Designing an antibody against the phosphocarrier protein HPr

A loop proline, set among acidic residues, marks the site addressed here on HPr, a bacterial phosphocarrier protein. The binder is an antibody Fv, made of heavy and light variable domains.

Target sequence: MIKTQIKIINKLGLHARASAKFVSTAARFQSHIDVTKDSQTVNGKSIMGVMMLAANKGSELTLEIDGPDEEAMNEALVQLINNYFGEGE

Starting design: VH: QVQLVQSGAEVKKPGASVKVSCKASGYTFTDNNIHWVRQAPGQGLEWMGYINPHKGRTSYHQNFKDRVTMTRDTSISTAYMELSRLRSDDTAVYYCARWPSVGKNNGLFDIWGQGTTVTVSS VL: DIVMSQSPSSLSASVGDRVTITCKSSQSLDTLDGLKSLLAWYQQKPGKSPKLLIYWASTRASGVPDRFSGSGSGTDFTLTISSLQPEDFATYYCQQNAIGLTFGQGTKLEIK

Structure prediction before any mutation:
């Protein structure tokens, strides 16, 4: 299991398109992922769950990833977030 | 000392279900995920899915997710794999395997059960 | 799924030979930092459970003889046995864990 703390840095935060990219990236992998913001934990493969976090720019997330491909899944999601979900900002 | 011991061979008819047990000893059962891998006669290894015994969380390969259920009983350090609606091509040796402990590499099955032969015949 | 293709499907060799088995993946298995590839090699003798030989493409598992070595990156990987021994009669599998977990179809090594 991997726990990663990461900050949302893109201008629009986890809005619909960024959330869809997060979930579609996570869904490629067989590992389980929970995403926690503050005290709220959601399934990171659920678009409704991820959107309910309402994570704006500056929000701190904890990713808990557990499974056979957890390392690659964690890398892919960290890269996606740190690359502003491909939004340029 | 660390070992996984599986239940004995099973013979089933098509349409039945089979439940294979995997008892862990020599370590803390909830510290490591248990994976299930099968091998049909004369064929290669096929990953089926895993269970996290601490949380009971599972993930199944898409080829099995409609027919497989993985469970555990932490009071007896035992994992289970149940495969339903058996077909003749489910004839295989079924292995449980322990995923590496924290701080070691990924992609390493360090301990394997001895295998359980399941024969599905009409 | 990532498709793992091994070649050859089988081979025969003599004690003392250098043997090479290849594994190709349908996608890169490299980590983003490029320091390792998420590729393992297993040995399975008849009637036995698989045994780990190599992980991260080139790291030998504990207790594995140094005649076994792994190499490669990206999509192309190689297991080499530098001096084949009688106990090396087995089937060899590669395995990826970059996306899910899949095995190659196996390479059966027979000793002449």
């Amino acid at each position: 299991m991997i726990k990663t703390q990461i900050k949302i840095i893109n201008k629009l935060g986890l809005h619909a398109r960024a959330s869809a990219k997060f979930v579609s990236t996570a869904a490629r992998f067989q590992s389980h992922i929970d995403v926690t913001k503050d005290s709220q934990t959601v399934n990171g493969k659920s678009i409704m769950g991820v959107m309910m976090l309402a994570a704006n720019k500056g929000s701190e997330l904890t990713l808990e990833i557990d499974g056979p491909d957890e390392e690659a899944m964690n890398e892919a999601l960290v890269q996606l977030i740190n690359n502003y979900f491909g939004e340029g900002e | 000392q660390v070992q996984l011991v599986q239940s004995g061979a099973e013979v089933k008819k098509p349409g039945a279900s089979v439940k294979v047990s995997c008892k862990a000893s020599g370590y803390t059962f909830t510290d490591n995920n248990i994976h299930w891998v099968r091998q049909a006669p004369g064929q290669g290894l096929e990953w089926m899915g895993y269970i996290n015994p601490h949380k009971g969380r599972t993930s199944y390969h898409q080829n099995f997710k409609d027919r497989v259920t993985m469970t555990r009983d932490t009071s007896i350090s035992t994992a289970y794999m149940e495969l339903s609606r058996l077909r003749s091509d489910d004839t295989a040796v079924y292995y449980c395997a322990r995923w590496p402990s924290v701080g070691k590499n990924n992609g390493l099955f360090d301990i394997w059960g001895q295998g359980t032969t399941v024969t599905v015949s009409s | 799924d990532i498709v793992m293709s091994q070649s050859p499907s089988s081979l025969s060799a003599s004690v003392g030979d250098r043997v090479t088995i290849t594994c190709k993946s349908s996608q890169s298995l490299d980590t983003l930092d490029g320091l390792k590839s998420l590729l393992a090699w297993y040995q399975q003798k008849p009637g036995k459970s698989p045994k780990l030989l190599i992980y991260w493409a080139s790291t030998r598992a504990s207790g594995v003889p140094d005649r076994f070595s792994g190499s490669g990156s990206g999509t192309d990987f190689t297991l080499t046995i530098s001096s084949l021994q009688p106990e090396d009669f087995a089937t060899y599998y590669c395995q990826q864990n970059a996306i899910g977990l899949t095995f190659g179809q196996g390479t059966k090594l027979e000793i002449k």

Every structure and outcome below reflects a computer prediction of the interface, not a laboratory measurement. Antibody residues carry the prefix H: or L: and are numbered sequentially along each chain, while target residues have no prefix.

In the starting design, the proline, Pro68, lies against H:His35, H:Trp47, H:Tyr50, H:Trp99 and L:Leu101. Nearby, Asp66 takes hydrogen bonds from H:Asn33 and H:Asn52 and forms a salt bridge with H:Arg57. CDR-L1 meets the helix bearing Glu71 and Glu75.

Candidate 1. Mutating L:glycine 100 to alanine in CDR-L3 makes predicted affinity fall sharply. The glycine backbone hydrogen-bonds to Asp69, but the alanine variant cannot be placed reliably on the target, so there are no new contacts to explain the loss. Glycine stays.

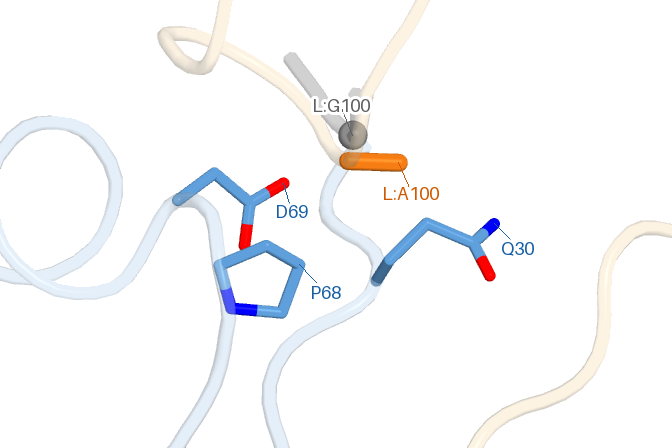
L:glycine 100 to alanine is overlaid on the earlier pose near Gln30, Pro68 and Asp69, with the old residue gray, the new one orange and the target blue. Only one of the repeated predictions is pictured each time, with dashes for its possible hydrogen bonds; the text follows the consensus of the predictions, so the two can differ.

Candidate 2. With H:tryptophan 99 to tyrosine in CDR-H3, predicted affinity is essentially unchanged. Both rings rest on Pro68, and tyrosine adds a hydrogen bond to its backbone without evident benefit. Tryptophan is retained.

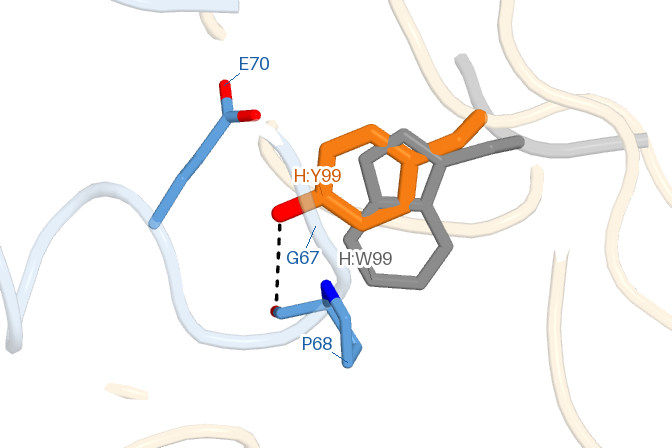
H:tryptophan 99 to tyrosine is shown with Gly67, Pro68 and Glu70.

Candidate 3. Changing L:alanine 98 to valine in CDR-L3 puts the design behind in the prediction. Either residue only grazes Asp69 and Ala72, but the antibody shifts, perhaps to accommodate the branched side chain. H:Asn33 gains contacts with Met1 and Glu70, while H:His35 and H:Trp47 come away from Pro68. Alanine stays.

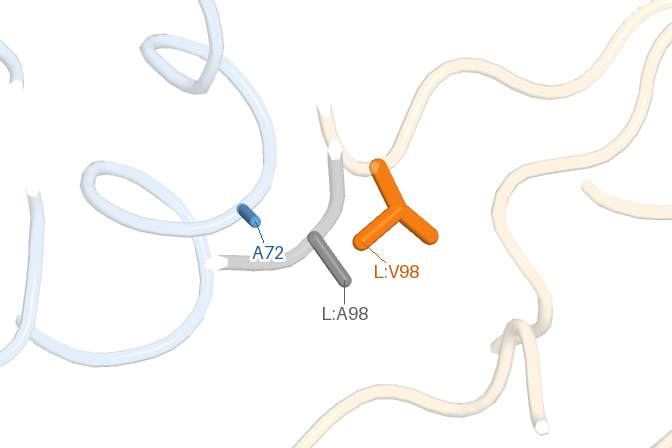
L:alanine 98 to valine appears beside Ala72.

Candidate 4. Mutating H:histidine 54 to lysine in CDR-H2 makes predicted affinity rise. Neither residue touches the target consistently, so the contacts offer no explanation, although a positive charge may suit this acidic surface from a distance. This becomes the best design so far.

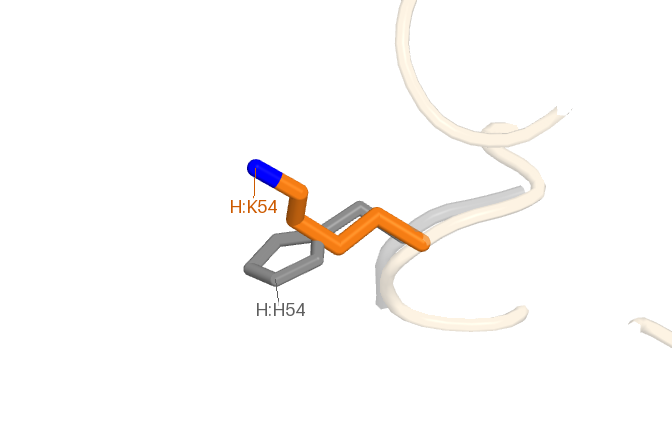
H:histidine 54 to lysine is shown with no target residue near enough to draw.

Candidate 5. This candidate combines H:arginine 57 to glycine, L:threonine 31 to valine and L:alanine 98 to leucine, and it comes out far behind in the prediction. No dependable pose emerges. Glycine cannot reproduce arginine's salt bridge to Asp66 or its packing against His32, but the changes beside Glu75 and Ala72 could also be responsible. None is kept.

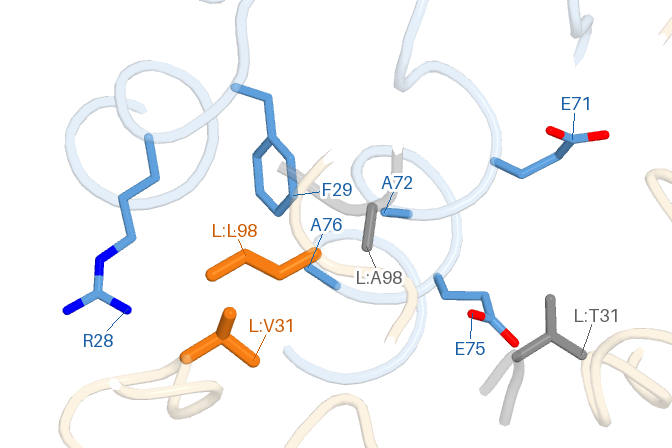
L:alanine 98 to leucine and L:threonine 31 to valine are shown with Phe29, Ala72, Glu75 and their neighbours.

Candidate 6. Changing L:glycine 100 to arginine leaves predicted affinity about level. The backbone bond to Asp69 survives, and arginine lies against Gln30 and hydrogen-bonds to the Arg28 backbone. Elsewhere, H:Tyr60 gains a bond to Gln30 as H:Tyr50 loses one to His32. Since arginine fits, size alone cannot explain the alanine result. Glycine remains.

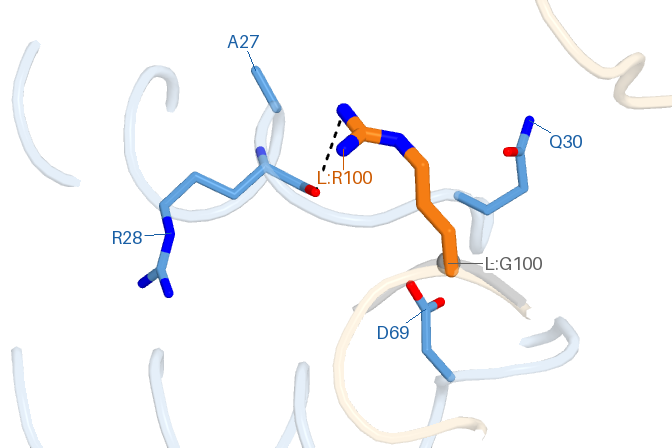
L:glycine 100 to arginine appears with Ala27, Arg28, Gln30 and Asp69.

Candidate 7. With L:leucine 38 to methionine in CDR-L1, the modelled interface improves. Leucine scarcely reaches Glu71 and Ala72, whereas methionine settles against Glu71, probably helped by its longer, flexible side chain. H:Tyr50 also gains packing on Asp66, and H:Trp99 a hydrogen bond to Glu70. Methionine joins H:Lys54 in the best design so far.

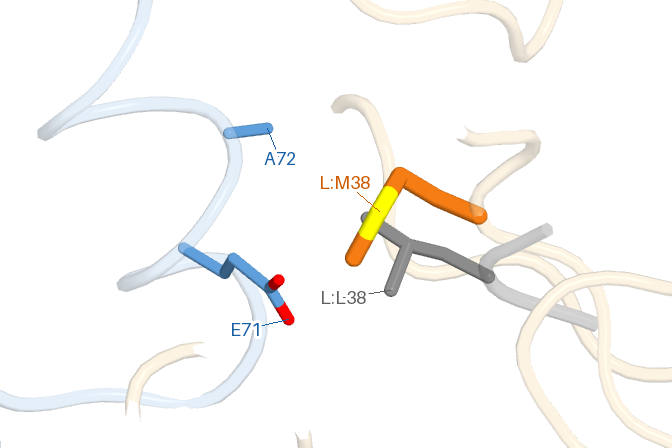
L:leucine 38 to methionine is shown beside Glu71 and Ala72.

Candidate 8. With L:leucine 101 to isoleucine in CDR-L3, the modelled interface deteriorates markedly. Both isomers touch Pro68, but the newly gained contacts of H:Tyr50 with Asp66 and H:Trp99 with Glu70 disappear. Branching closer to the backbone may alter how the proline loop sits between the chains. Leucine stays.

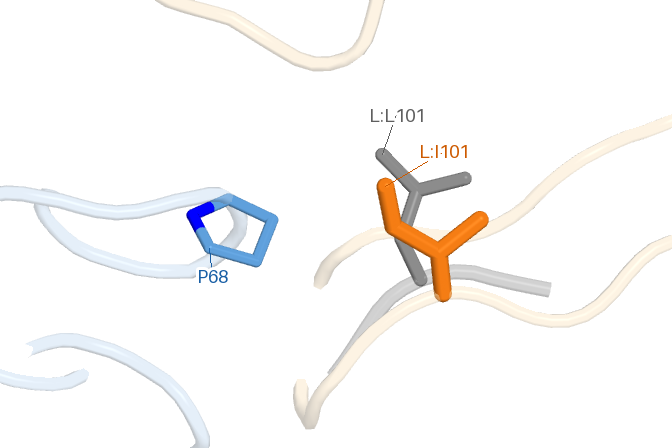
L:leucine 101 to isoleucine appears next to Pro68.

Candidate 9. When H:asparagine 52 to serine, H:arginine 57 to isoleucine and L:threonine 31 to isoleucine are combined, predicted affinity is far lower. The complex has no reliable arrangement. Altering two polar partners of Asp66 is a plausible cause, but it cannot be separated from the added bulk beside Glu75. All three are dropped.

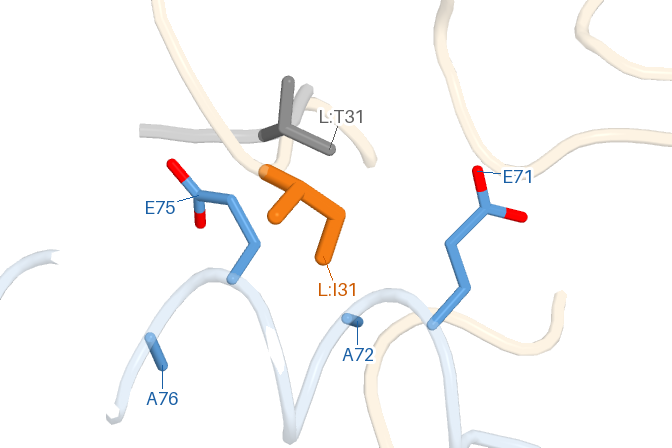
L:threonine 31 to isoleucine is overlaid on the earlier pose near Glu71, Ala72, Glu75 and Ala76.

Candidate 10. The mutations are H:tyrosine 50 to isoleucine, L:aspartate 33 to phenylalanine and L:isoleucine 99 to valine, and predicted affinity falls steeply. The antibody docks differently. H:Tyr50 covers Asp66, Gly67 and Pro68, whereas its replacement merely brushes Glu71. L:Phe33 meets Lys21 and Ser24, and L:Val99 has no lasting contact. Losing the tyrosine ring may outweigh any relief of repulsion between L:Asp33 and Glu75, though neither effect is isolated. The set is discarded.

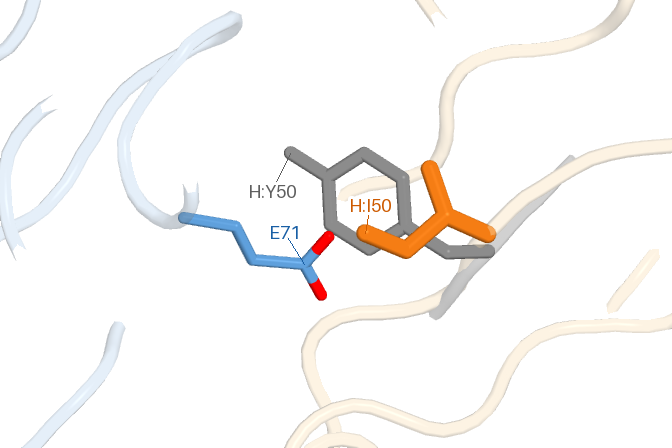
H:tyrosine 50 to isoleucine is shown near Glu71, with the earlier antibody overlaid on the new pose.

Candidate 11. This candidate combines H:tryptophan 99 to lysine, H:glycine 107 to proline and L:methionine 38 to tyrosine, and it comes out ahead in the prediction. H:Lys99 gives up packing on Pro68 for salt bridges to Glu70 and Glu71. L:Tyr38 lies along Glu71 and Ala72 and hydrogen-bonds to Glu75. H:Pro107, like the glycine, makes no steady contact, though it may stiffen CDR-H3. Elsewhere, H:Arg57 gains a salt bridge to Asp34 and H:Lys55 reaches Met1, while H:Trp47 and H:Ser59 release Gln30. The gain belongs to the group, and all three enter the best design so far.

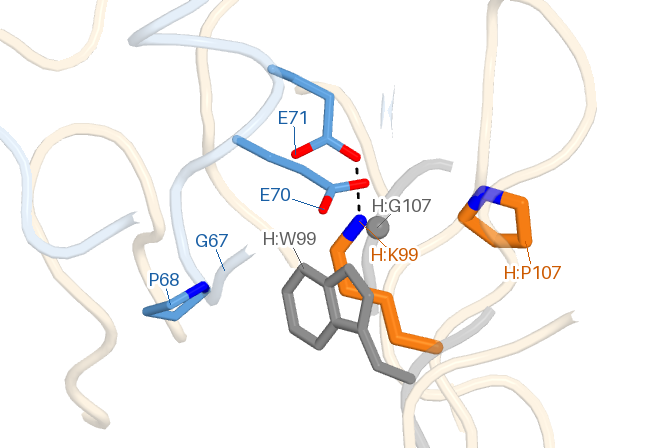
H:tryptophan 99 to lysine and H:glycine 107 to proline appear with Gly67, Pro68, Glu70 and Glu71.

Candidate 12. After mutation of H:serine 101 to arginine in CDR-H3, predicted affinity holds about steady. Both residues hydrogen-bond to the Met1 backbone, and arginine adds packing there. Contacts with Gln30 return, but L:Asn97 loses a bond to Glu71, so the changes may cancel. Serine stays.

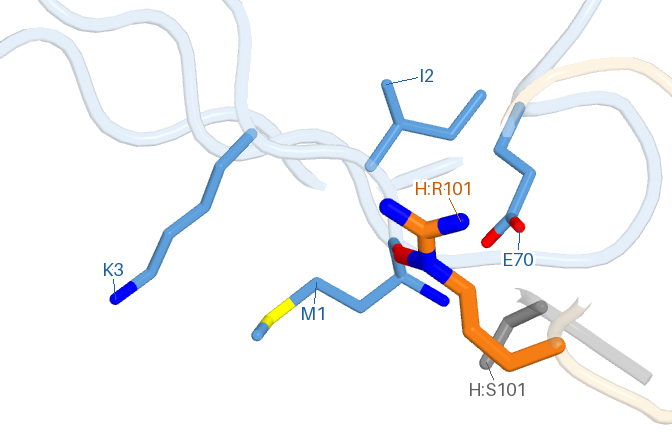
H:serine 101 to arginine is shown with Met1, Ile2, Lys3 and Glu70.

Candidate 13. With H:lysine 99 to arginine, L:threonine 31 to valine and L:tyrosine 38 to leucine, predicted affinity is much lower. Arginine keeps the salt bridge to Glu71 but exchanges the one to Glu70 for bonds to the Gly67 and Pro68 backbone. Valine and leucine both lie against the helix, yet Glu75 loses its hydrogen bonds from L:Tyr38 and the L:Leu32 backbone. Nonpolar packing seems a poor substitute for these polar links, and nothing is carried forward.

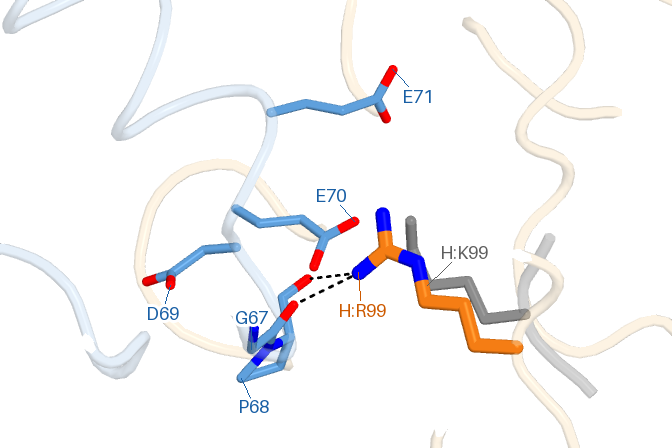
H:lysine 99 to arginine appears beside the stretch from Gly67 to Glu71.

Candidate 14. Made alone, L:tyrosine 38 to leucine comes out behind in the prediction. Leucine touches only Ala72, and both H:Lys99 and L:Asn97 lose their links to Glu71. This supports a contribution from tyrosine itself, which is retained. The drop is smaller than in candidate 13, suggesting that one or both of the other mutations add to the loss there.

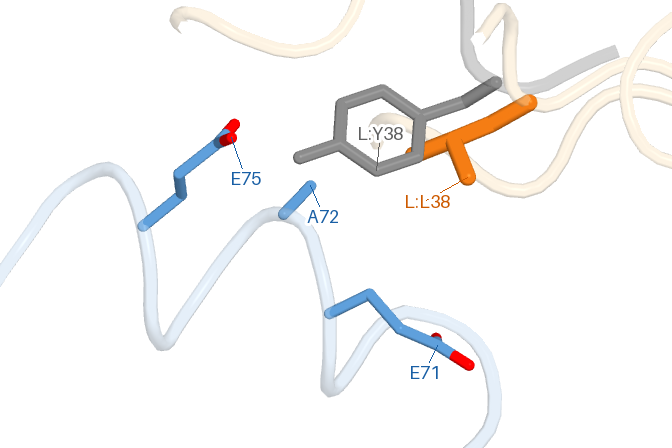
L:tyrosine 38 to leucine is shown with Glu71, Ala72 and Glu75.

Candidate 15. Mutating H:lysine 55 to tyrosine in CDR-H2 leaves predicted affinity much the same. Either side chain rests on Met1, so the charge appears dispensable. Again, Gln30 contacts return while the bond from L:Asn97 to Glu71 is lost. Lysine remains.

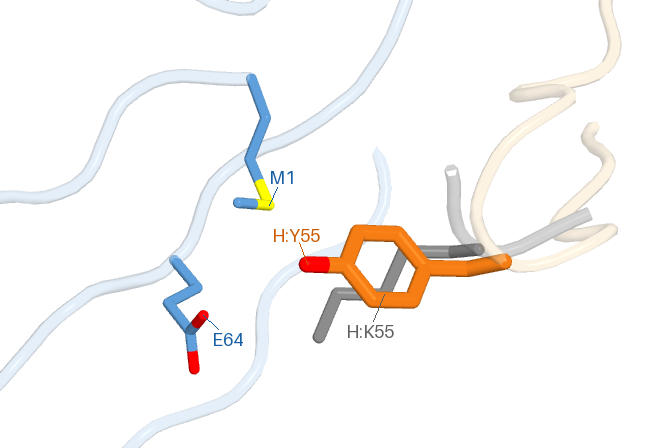
H:lysine 55 to tyrosine appears with Met1 and Glu64.

The best design overall is candidate 11, which differs from the start in carrying H:Lys54, H:Lys99, H:Pro107 and L:Tyr38. Its interface is modelled with confidence, and its predicted affinity is far higher than that of the starting design.

Final design: VH: QVQLVQSGAEVKKPGASVKVSCKASGYTFTDNNIHWVRQAPGQGLEWMGYINPKKGRTSYHQNFKDRVTMTRDTSISTAYMELSRLRSDDTAVYYCARKPSVGKNNPLFDIWGQGTTVTVSS VL: DIVMSQSPSSLSASVGDRVTITCKSSQSLDTLDGLKSYLAWYQQKPGKSPKLLIYWASTRASGVPDRFSGSGSGTDFTLTISSLQPEDFATYYCQQNAIGLTFGQGTKLEIK

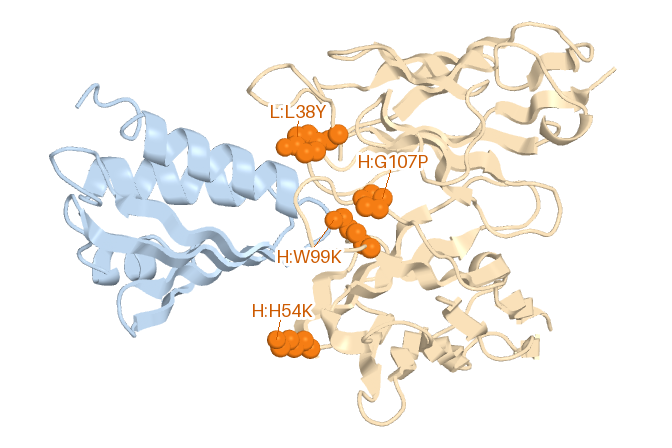
The final complex has the target in pale blue, the antibody in pale orange and the side chains that differ from the start as orange spheres.

Against this site, the predictions favor a snug pocket for Pro68, built from H:His35, H:Trp47, H:Tyr50 and L:Leu101, with hydrogen-bond donors and positive charges for the surrounding acids. H:Asn33, H:Asn52 and H:Arg57 engage Asp66, and H:Lys99, introduced only in combination, spans Glu70 and Glu71. Along the helix, L:38 does better with a side chain longer than leucine, such as a tyrosine that reaches Glu75. Lysine is also favored at H:54, despite making no steady contact.

The predictions disfavor isoleucine at L:101, valine at L:98 and alanine at L:100, modest as those changes look. Replacing H:Tyr50, H:Asn52, H:Arg57 or L:Thr31 also appears risky, although that evidence comes only from combined mutations. Larger side chains beside Met1 bring no clear predicted gain.